Substitutions in a nanobody directed at a MafI family immunity protein

The surface of the MafI family immunity protein covered by this nanobody was largely helical, with exposed hydrophobic side chains among serines and many acidic residues. All structures and binding outcomes here were computed, and are best read as plausible estimates, since none was measured.

Target sequence: MYISEVKAELLRLLADSPIASPDVIELVREFVHVGEEGLAFDTLCSSIHEDDLPISRSFYERLVAIAPEVGMEESLDGLEELVREH

Starting binder sequence: EVQLLESGGGLVQPGGSLRLSCAASGRTSRIRTMGWFRQAPGKGREFVATILLNIDRTYYGDSVKGRFTISRDNSKNTAYLQMNSLRAEDTAVYYCAAGRYFLPPGKVFDDYDYWGQGTQVTVSS

Folding the sequences together gives this model.
């Protein structure tokens, strides 16, 4: 996956996420803008985990797919437990 | 909940050194950032240093670059601030801070979730 596709997917994941905090949204966008895709991904995952935000199976699978592309597989820890069935 | 406890402050002569410690306790596994701020008499809080935990990326305020070093010990959940070549203008209360997210350099105190009580550093001849 090309870096431009990684950046675009991170921003789509943010938009599709249950994250409502303006401060977290801005942190993720700032990290993508400055080329810190790994920090952006960790921030996105951490916010979902810290607030126990429910996510769909398909959303979780998109996180799993991008995690190795940004080298942040450990950011997924605990997120599968937040998956809810349709 | 996270608790932060600073130690290591004191009185030192100009050109001297001090090492501050900040011990984190409680639910520390999700802390991503630890940092130091200071407040001199009659002034607002000033950013001193920050460390992004697990990736060990560090940032410093311009007034302390080359003199101060931030570091950590994961086994103790402790951050350190080594302060060398101290000057009178370094006199302040030093506060440890911690955040649940990685934070860009120069972030103001409002972006940190947890704060210590502060430790006094006085540089005087």
């Amino acid at each position: 996956m090309y870096i431009s596709e990684v950046k675009a997917e991170l921003l789509r994941l943010l938009a599709d996420s249950p994250i409502a905090s303006p401060d977290v949204i801005e942190l993720v966008r700032e990290f993508v803008h400055v080329g810190e895709e790994g920090l952006a991904f960790d921030t996105l995952c951490s916010s979902i985990h810290e607030d126990d935000l429910p996510i769909s199976r398909s959303f979780y699978e998109r996180l799993v797919a991008i995690a190795p592309e940004v080298g942040m597989e450990e950011s997924l820890d605990g997120l599968e437990e937040l998956v809810r069935e349709h | 909940e996270v608790q932060l406890l600073e130690s290591g402050g004191g009185l030192v002569q100009p050109g001297g050194s001090l090492r501050l410690s900040c011990a984190a306790s409680g639910r520390t596994s999700r802390i991503r950032t630890m940092g130091w701020f200071r407040q001199a008499p009659g002034k607002g809080r000033e950013f001193v240093a920050t460390i992004l935990l697990n990736i060990d990326r560090t940032y410093y305020g311009d007034s302390v670059k080359g003199r101060f070093t931030i570091s950590r010990d994961n086994s103790k959940n402790t951050a350190y601030l080594q302060m060398n070549s101290l000057r009178a203008e370094d006199t302040a209360v030093y506060y440890c801070a911690a955040g649940r997210y990685f934070l860009p350099p120069g972030k103001v105190f409002d972006d940190y979730d947890y704060w210590g009580q502060g430790t006094q550093v006085t540089v005087s001849s």

Numbering ran sequentially along each chain and followed no antibody scheme. Each mutant was built from, and compared with, the running best, which was initially the starting binder. All substitutions were in the binder.

(1) With R32F, the binder was predicted to hold the target far more loosely. R32, in CDR1, had lain against target D42 and formed a salt bridge with it, whereas the mutant could not be placed reliably on the target. Phenylalanine offers bulk but no partner for a carboxylate, which probably explained the loss.

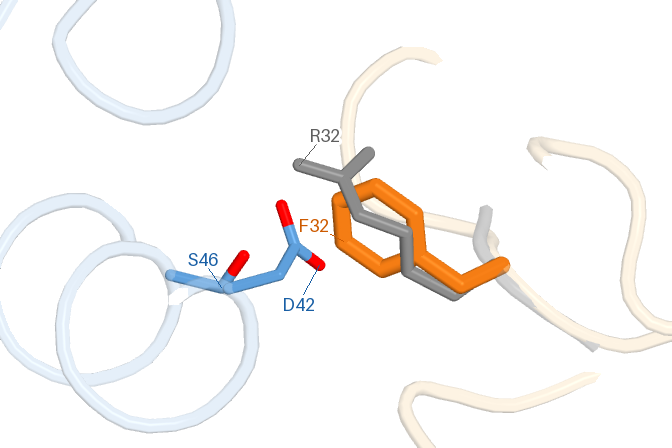
R32F laid onto the earlier design's pose near target D42 and S46, with the old side chain gray, the new one orange and target residues blue. These views use one predicted model apiece and draw its polar contacts as dashes; the discussion ignores those that don't recur across predictions.

(2) Predicted affinity after R30S was sharply reduced. R30, also in CDR1, had hydrogen-bonded to target S46 and rested against H49 and E50. The mutant's binding mode was uncertain, but serine was presumably too short to span those residues.

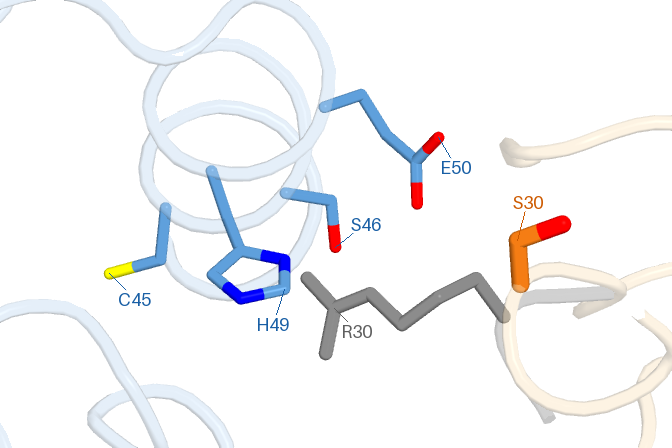
R30S laid onto the earlier design's pose, with target C45, S46, H49 and E50.

(3) The R30I mutant was expected to be much less able to bind the target. Again no dependable arrangement emerged to replace arginine's contacts with target S46, H49 and E50. Hydrophobic bulk apparently could not stand in for a long, charged hydrogen-bond donor.

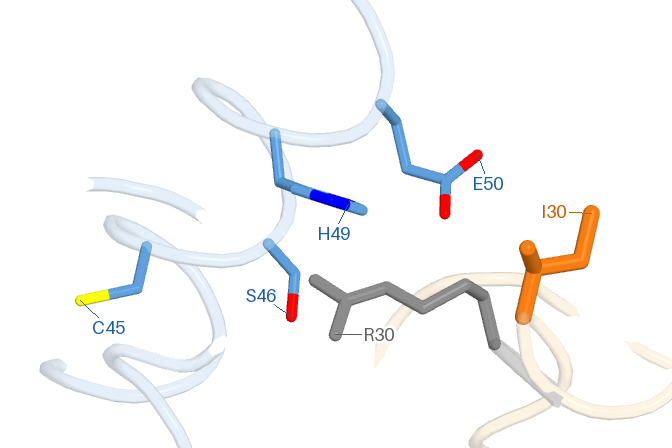
R30I superposed on the earlier design's pose, with target C45, S46, H49 and E50.

(4) The computed verdict on L103F was reduced binding. In CDR3, L103 had only grazed target L27, and the phenylalanine grazed F31 instead. The larger ring gained no substantial packing, though such marginal contacts did not explain the decline.

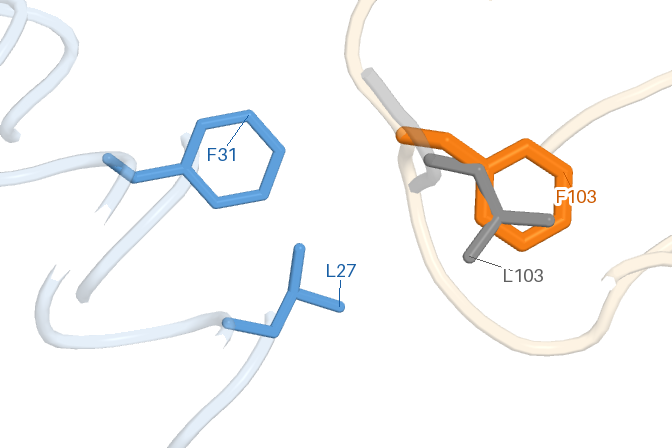
L103F with target L27 and F31.

(5) For Y101W, predicted affinity was far lower than for the running best. Y101, in CDR3, had nestled against target V24, T43, S46 and S47, and the mutant could not be positioned with confidence. This small, partly polar site may have suited a phenol ring while leaving too little room for an indole.

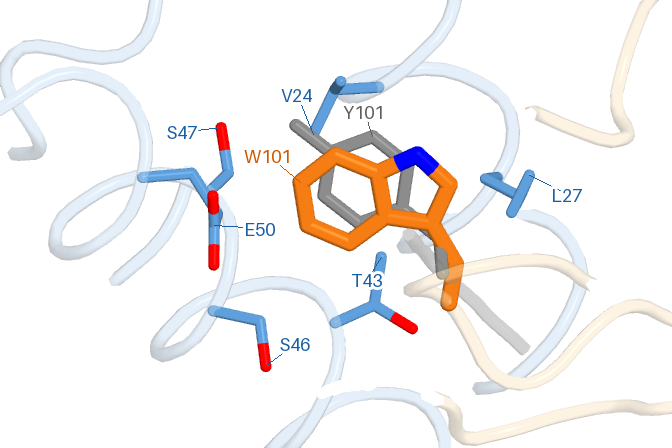
Y101W with target V24, L27, T43, S46, S47 and E50.

(6) The R57L mutant underperformed the running best in predicted binding. R57, in CDR2, had formed a salt bridge with target E36, whereas leucine made no lasting contact. A shorter, neutral side chain presumably gave up the attraction with nothing in return.

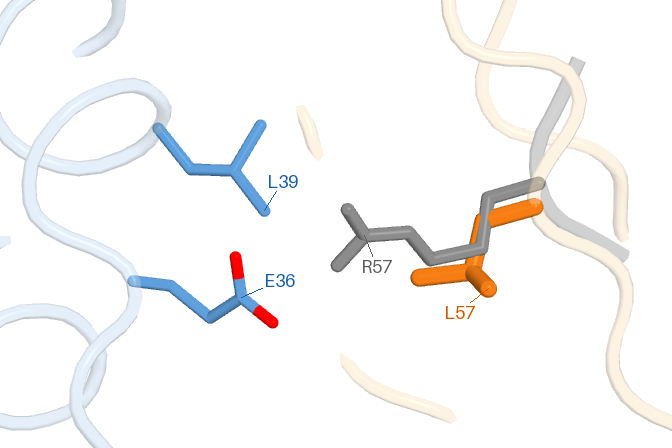
R57L with target E36 and L39.

(7) With D113T, the binder was predicted to hold the target more tightly, and this mutant became the running best. Neither side chain at this CDR3 position contacted the target consistently. Elsewhere, binder R30 gained a hydrogen bond to the backbone of target D77, and binder K107 settled against target L27. The benefit appeared indirect, perhaps from removing a negative charge near an acidic protein or from adjusting the loop.

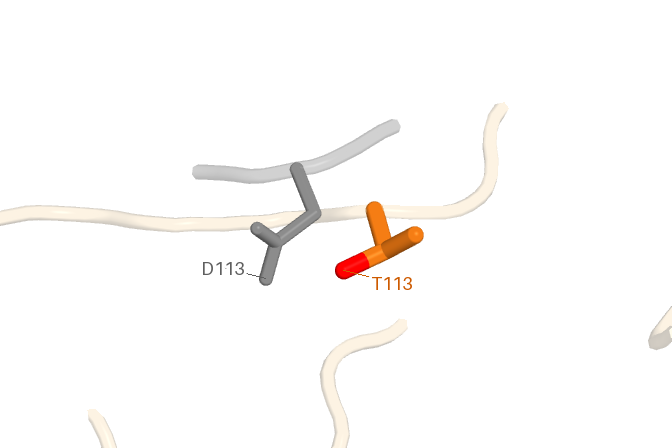
D113T, with no target residue close enough to be drawn.

(8) Predicted affinity after F102S was reduced. F102, in CDR3, had lain against target L39 and D42; serine hydrogen-bonded to D42 instead, and the binder shifted. Binder R30 exchanged its bonds to target S46 and the D77 backbone for one to the E50 backbone and a salt bridge with D52. Binder R32 gained a bond to S46 but lost its packing against D42. The new polar contacts apparently did not compensate for the missing ring.

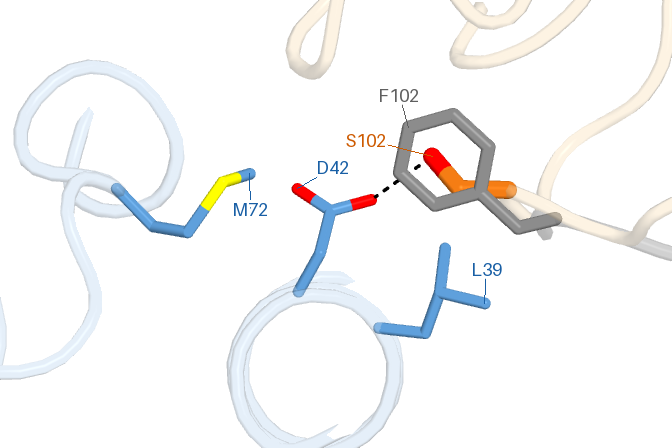
F102S with target L39, D42 and M72.

(9) The R100Y mutant was expected to be better able to bind the target, and it was carried forward along with D113T. In CDR3, R100 had both packed and formed a salt bridge with target E50; tyrosine kept only the packing. An exposed ion pair can be worth little, and a rigid ring may have covered the glutamate at less cost than a flexible arginine.

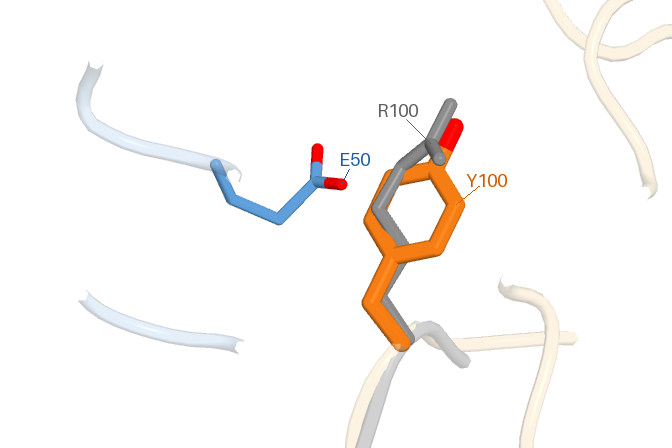
R100Y with target E50.

(10) The computed verdict on F102M was reduced binding. Methionine touched target L39, D42 and M72, just as phenylalanine did in the running best, but binder R27 lost a salt bridge with target E50. The local contacts did not explain the result, although a flexible chain may have filled the site less well than a flat ring.

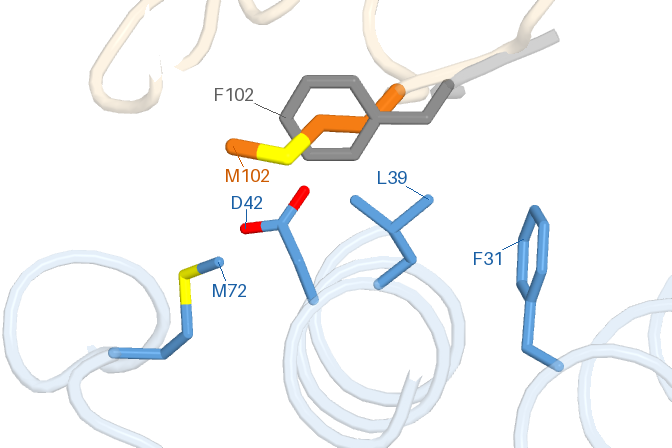
F102M with target F31, L39, D42 and M72.

(11) For R30S, now on the binder carrying R100Y+D113T, predicted affinity was far lower. Arginine had lain against target H49 and hydrogen-bonded to S46 and the backbones of S75 and D77. Serine merely brushed E50, supporting the inference that this position needed reach.

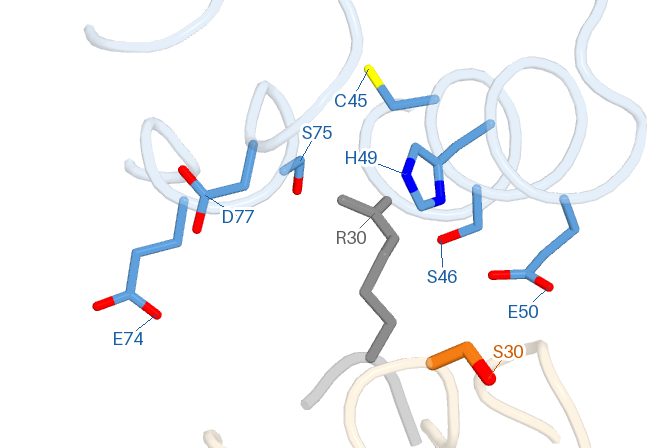
R30S with target C45, S46, H49, E50, E74, S75 and D77.

(12) The I55F mutant fell far short of the running best in predicted binding. In CDR2, I55 had made only glancing contact with target L39. Phenylalanine pressed against both L39 and M72, while the bridge from binder R27 to target E50 disappeared. The added packing did not account for the outcome; possibly the ring crowded a patch already occupied by binder F102.

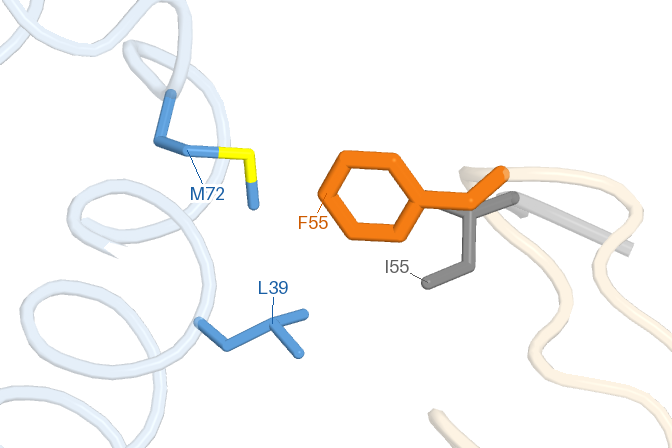
I55F with target L39 and M72.

(13) With L52Y, the binder was predicted to hold the target more tightly, making L52Y+R100Y+D113T the running best. In CDR2, leucine had made no persistent target contact, and tyrosine only skimmed target L39. However, binder F102 gained packing against target F31, binder P104 moved its contact from F31 to L27, and binder Y112 gained a hydrogen bond to target S21. The tyrosine may therefore have helped mainly by reseating CDR3.

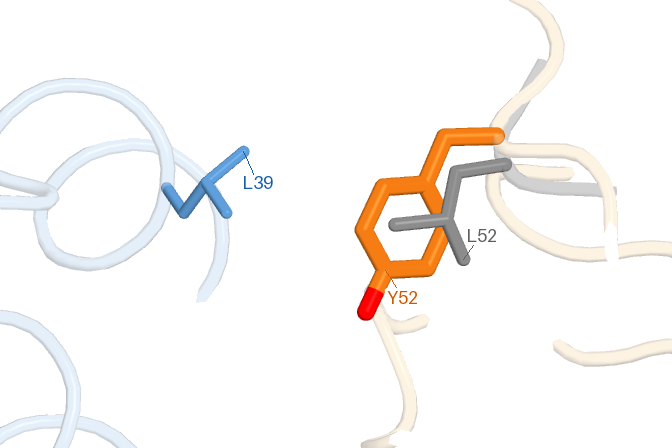
L52Y with target L39.

(14) Predicted affinity after R57L, repeated on this new background, was greatly reduced. The salt bridge to target E36 was removed again, and this time no trustworthy complex was obtained. The substitutions accumulated elsewhere had apparently not made that charge pair dispensable.

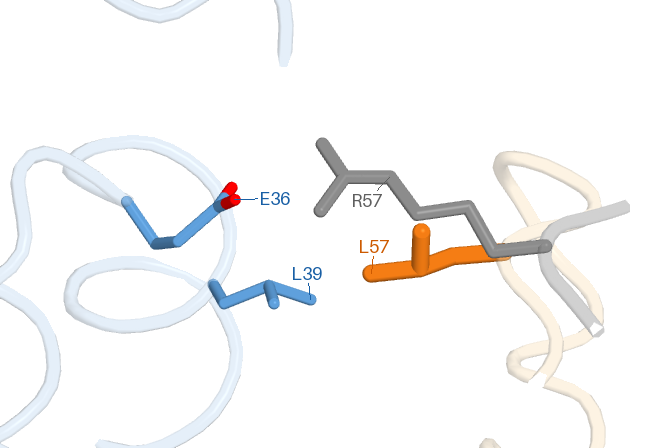
R57L beside target E36 and L39.

(15) The I55Q mutant was expected to be about as able to bind as the running best, which kept its isoleucine. Glutamine rested against target L39, which isoleucine had only grazed. Taken with I55F, this suggested a position that tolerated a flexible polar chain but not a bulky ring, and where extra contact brought no clear gain.

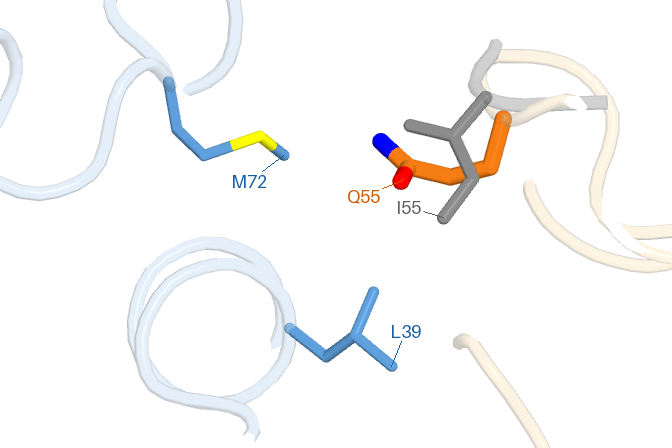
I55Q with target L39 and M72.

(16) The computed verdict on R30T was greatly reduced binding. Threonine lay against target E50 in place of arginine's contacts with H49 and the S75 and D77 backbones. Binder Y101 gained contact with target L27, but binder Y112 lost its hold on target S21, D23 and V24. Shortening this CDR1 side chain thus seemed to unsettle CDR3 as well.

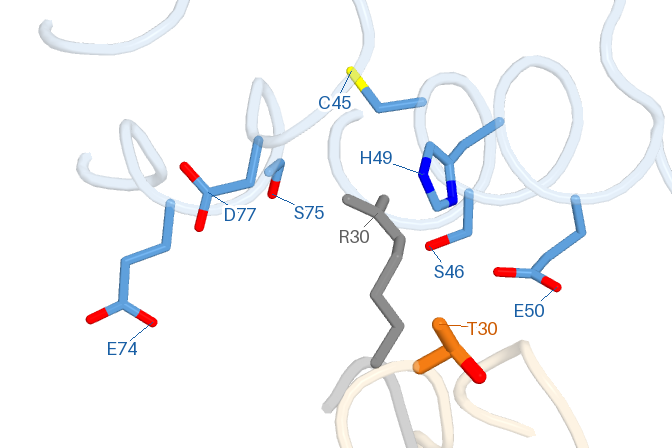
R30T with target C45, S46, H49, E50, E74, S75 and D77.

(17) For R30A, predicted affinity was far lower than for the running best. Alanine gave up the same arginine contacts and scarcely reached target E50. Binder R32 gained a hydrogen bond to target S46, while binder Y112 lost its packing against target D23. Like serine, isoleucine and threonine, alanine lacked arginine's length and charge, so these mutants did not separate the two properties.

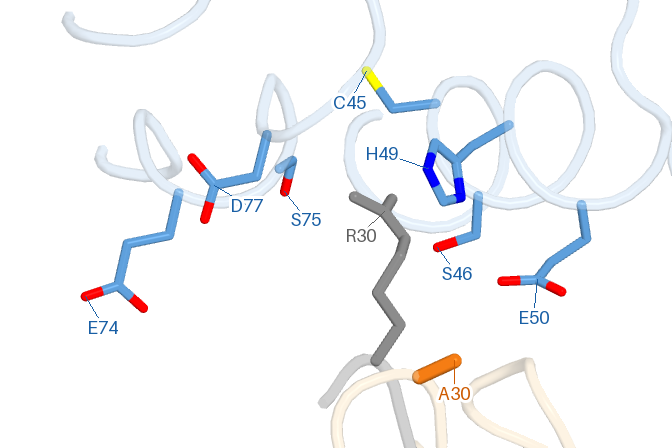
R30A with target C45, S46, H49, E50, E74, S75 and D77.

(18) The F102N mutant greatly underperformed the running best in predicted binding. Phenylalanine had contacted target F31, L39, D42 and M72; asparagine kept F31 and L39, lost M72, and hydrogen-bonded to D42 and T43. Binder R30, Y52 and I55 gained packing against target E50, L39 and G38, respectively. However, the R27 bridge to target E50, the R30 bond to the D77 backbone and the R32 packing against D42 were lost. Hydrogen bonds again seemed a poor exchange for an aromatic ring in this mostly hydrophobic site.

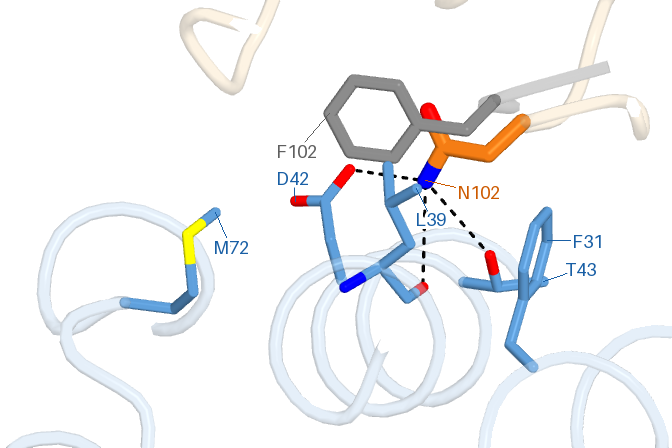
F102N with target F31, L39, D42, T43 and M72.

The best design overall was L52Y+R100Y+D113T, which had a confidently modelled interface and was predicted to bind far better than the starting binder.

Final binder sequence: EVQLLESGGGLVQPGGSLRLSCAASGRTSRIRTMGWFRQAPGKGREFVATIYLNIDRTYYGDSVKGRFTISRDNSKNTAYLQMNSLRAEDTAVYYCAAGYYFLPPGKVFDDYTYWGQGTQVTVSS

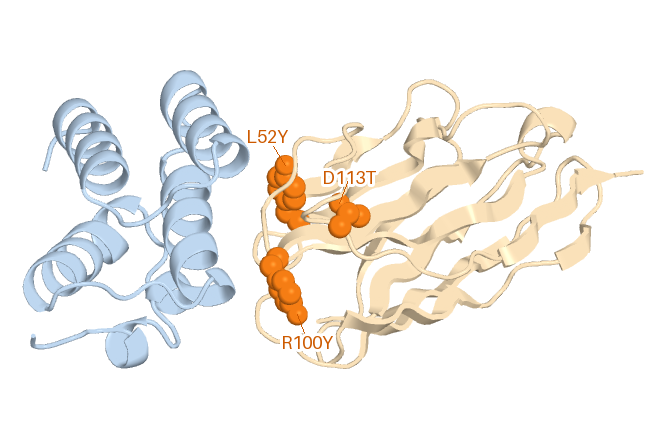
The whole final complex, with the target pale blue, the binder pale orange and side chains differing from the start shown as orange spheres.

For this target, the predictions favored an aromatic core supported by arginines. The core comprised binder Y101 against target V24, T43, S46 and S47, and binder F102 against F31, L39, D42 and M72. Around it, binder R30 reached target H49 and the S75 and D77 backbones, R32 paired with D42, and R57 paired with E36. Tyrosine was preferred at binder positions 52 and 100, and threonine over aspartate at 113. Binder R27, N54, P104 and Y112 also contacted the target, and binder D111 lay near the like-charged target D23, but none of these positions was varied.

The predictions disfavored replacing R30, R32 or R57 with shorter neutral residues, enlarging Y101, trading F102 for a polar or flexible side chain, and adding phenylalanine at 55 or 103. More contacts did not in themselves improve predicted binding; the favored design kept its long basic side chains facing the acidic surface and its central rings matched to their sites.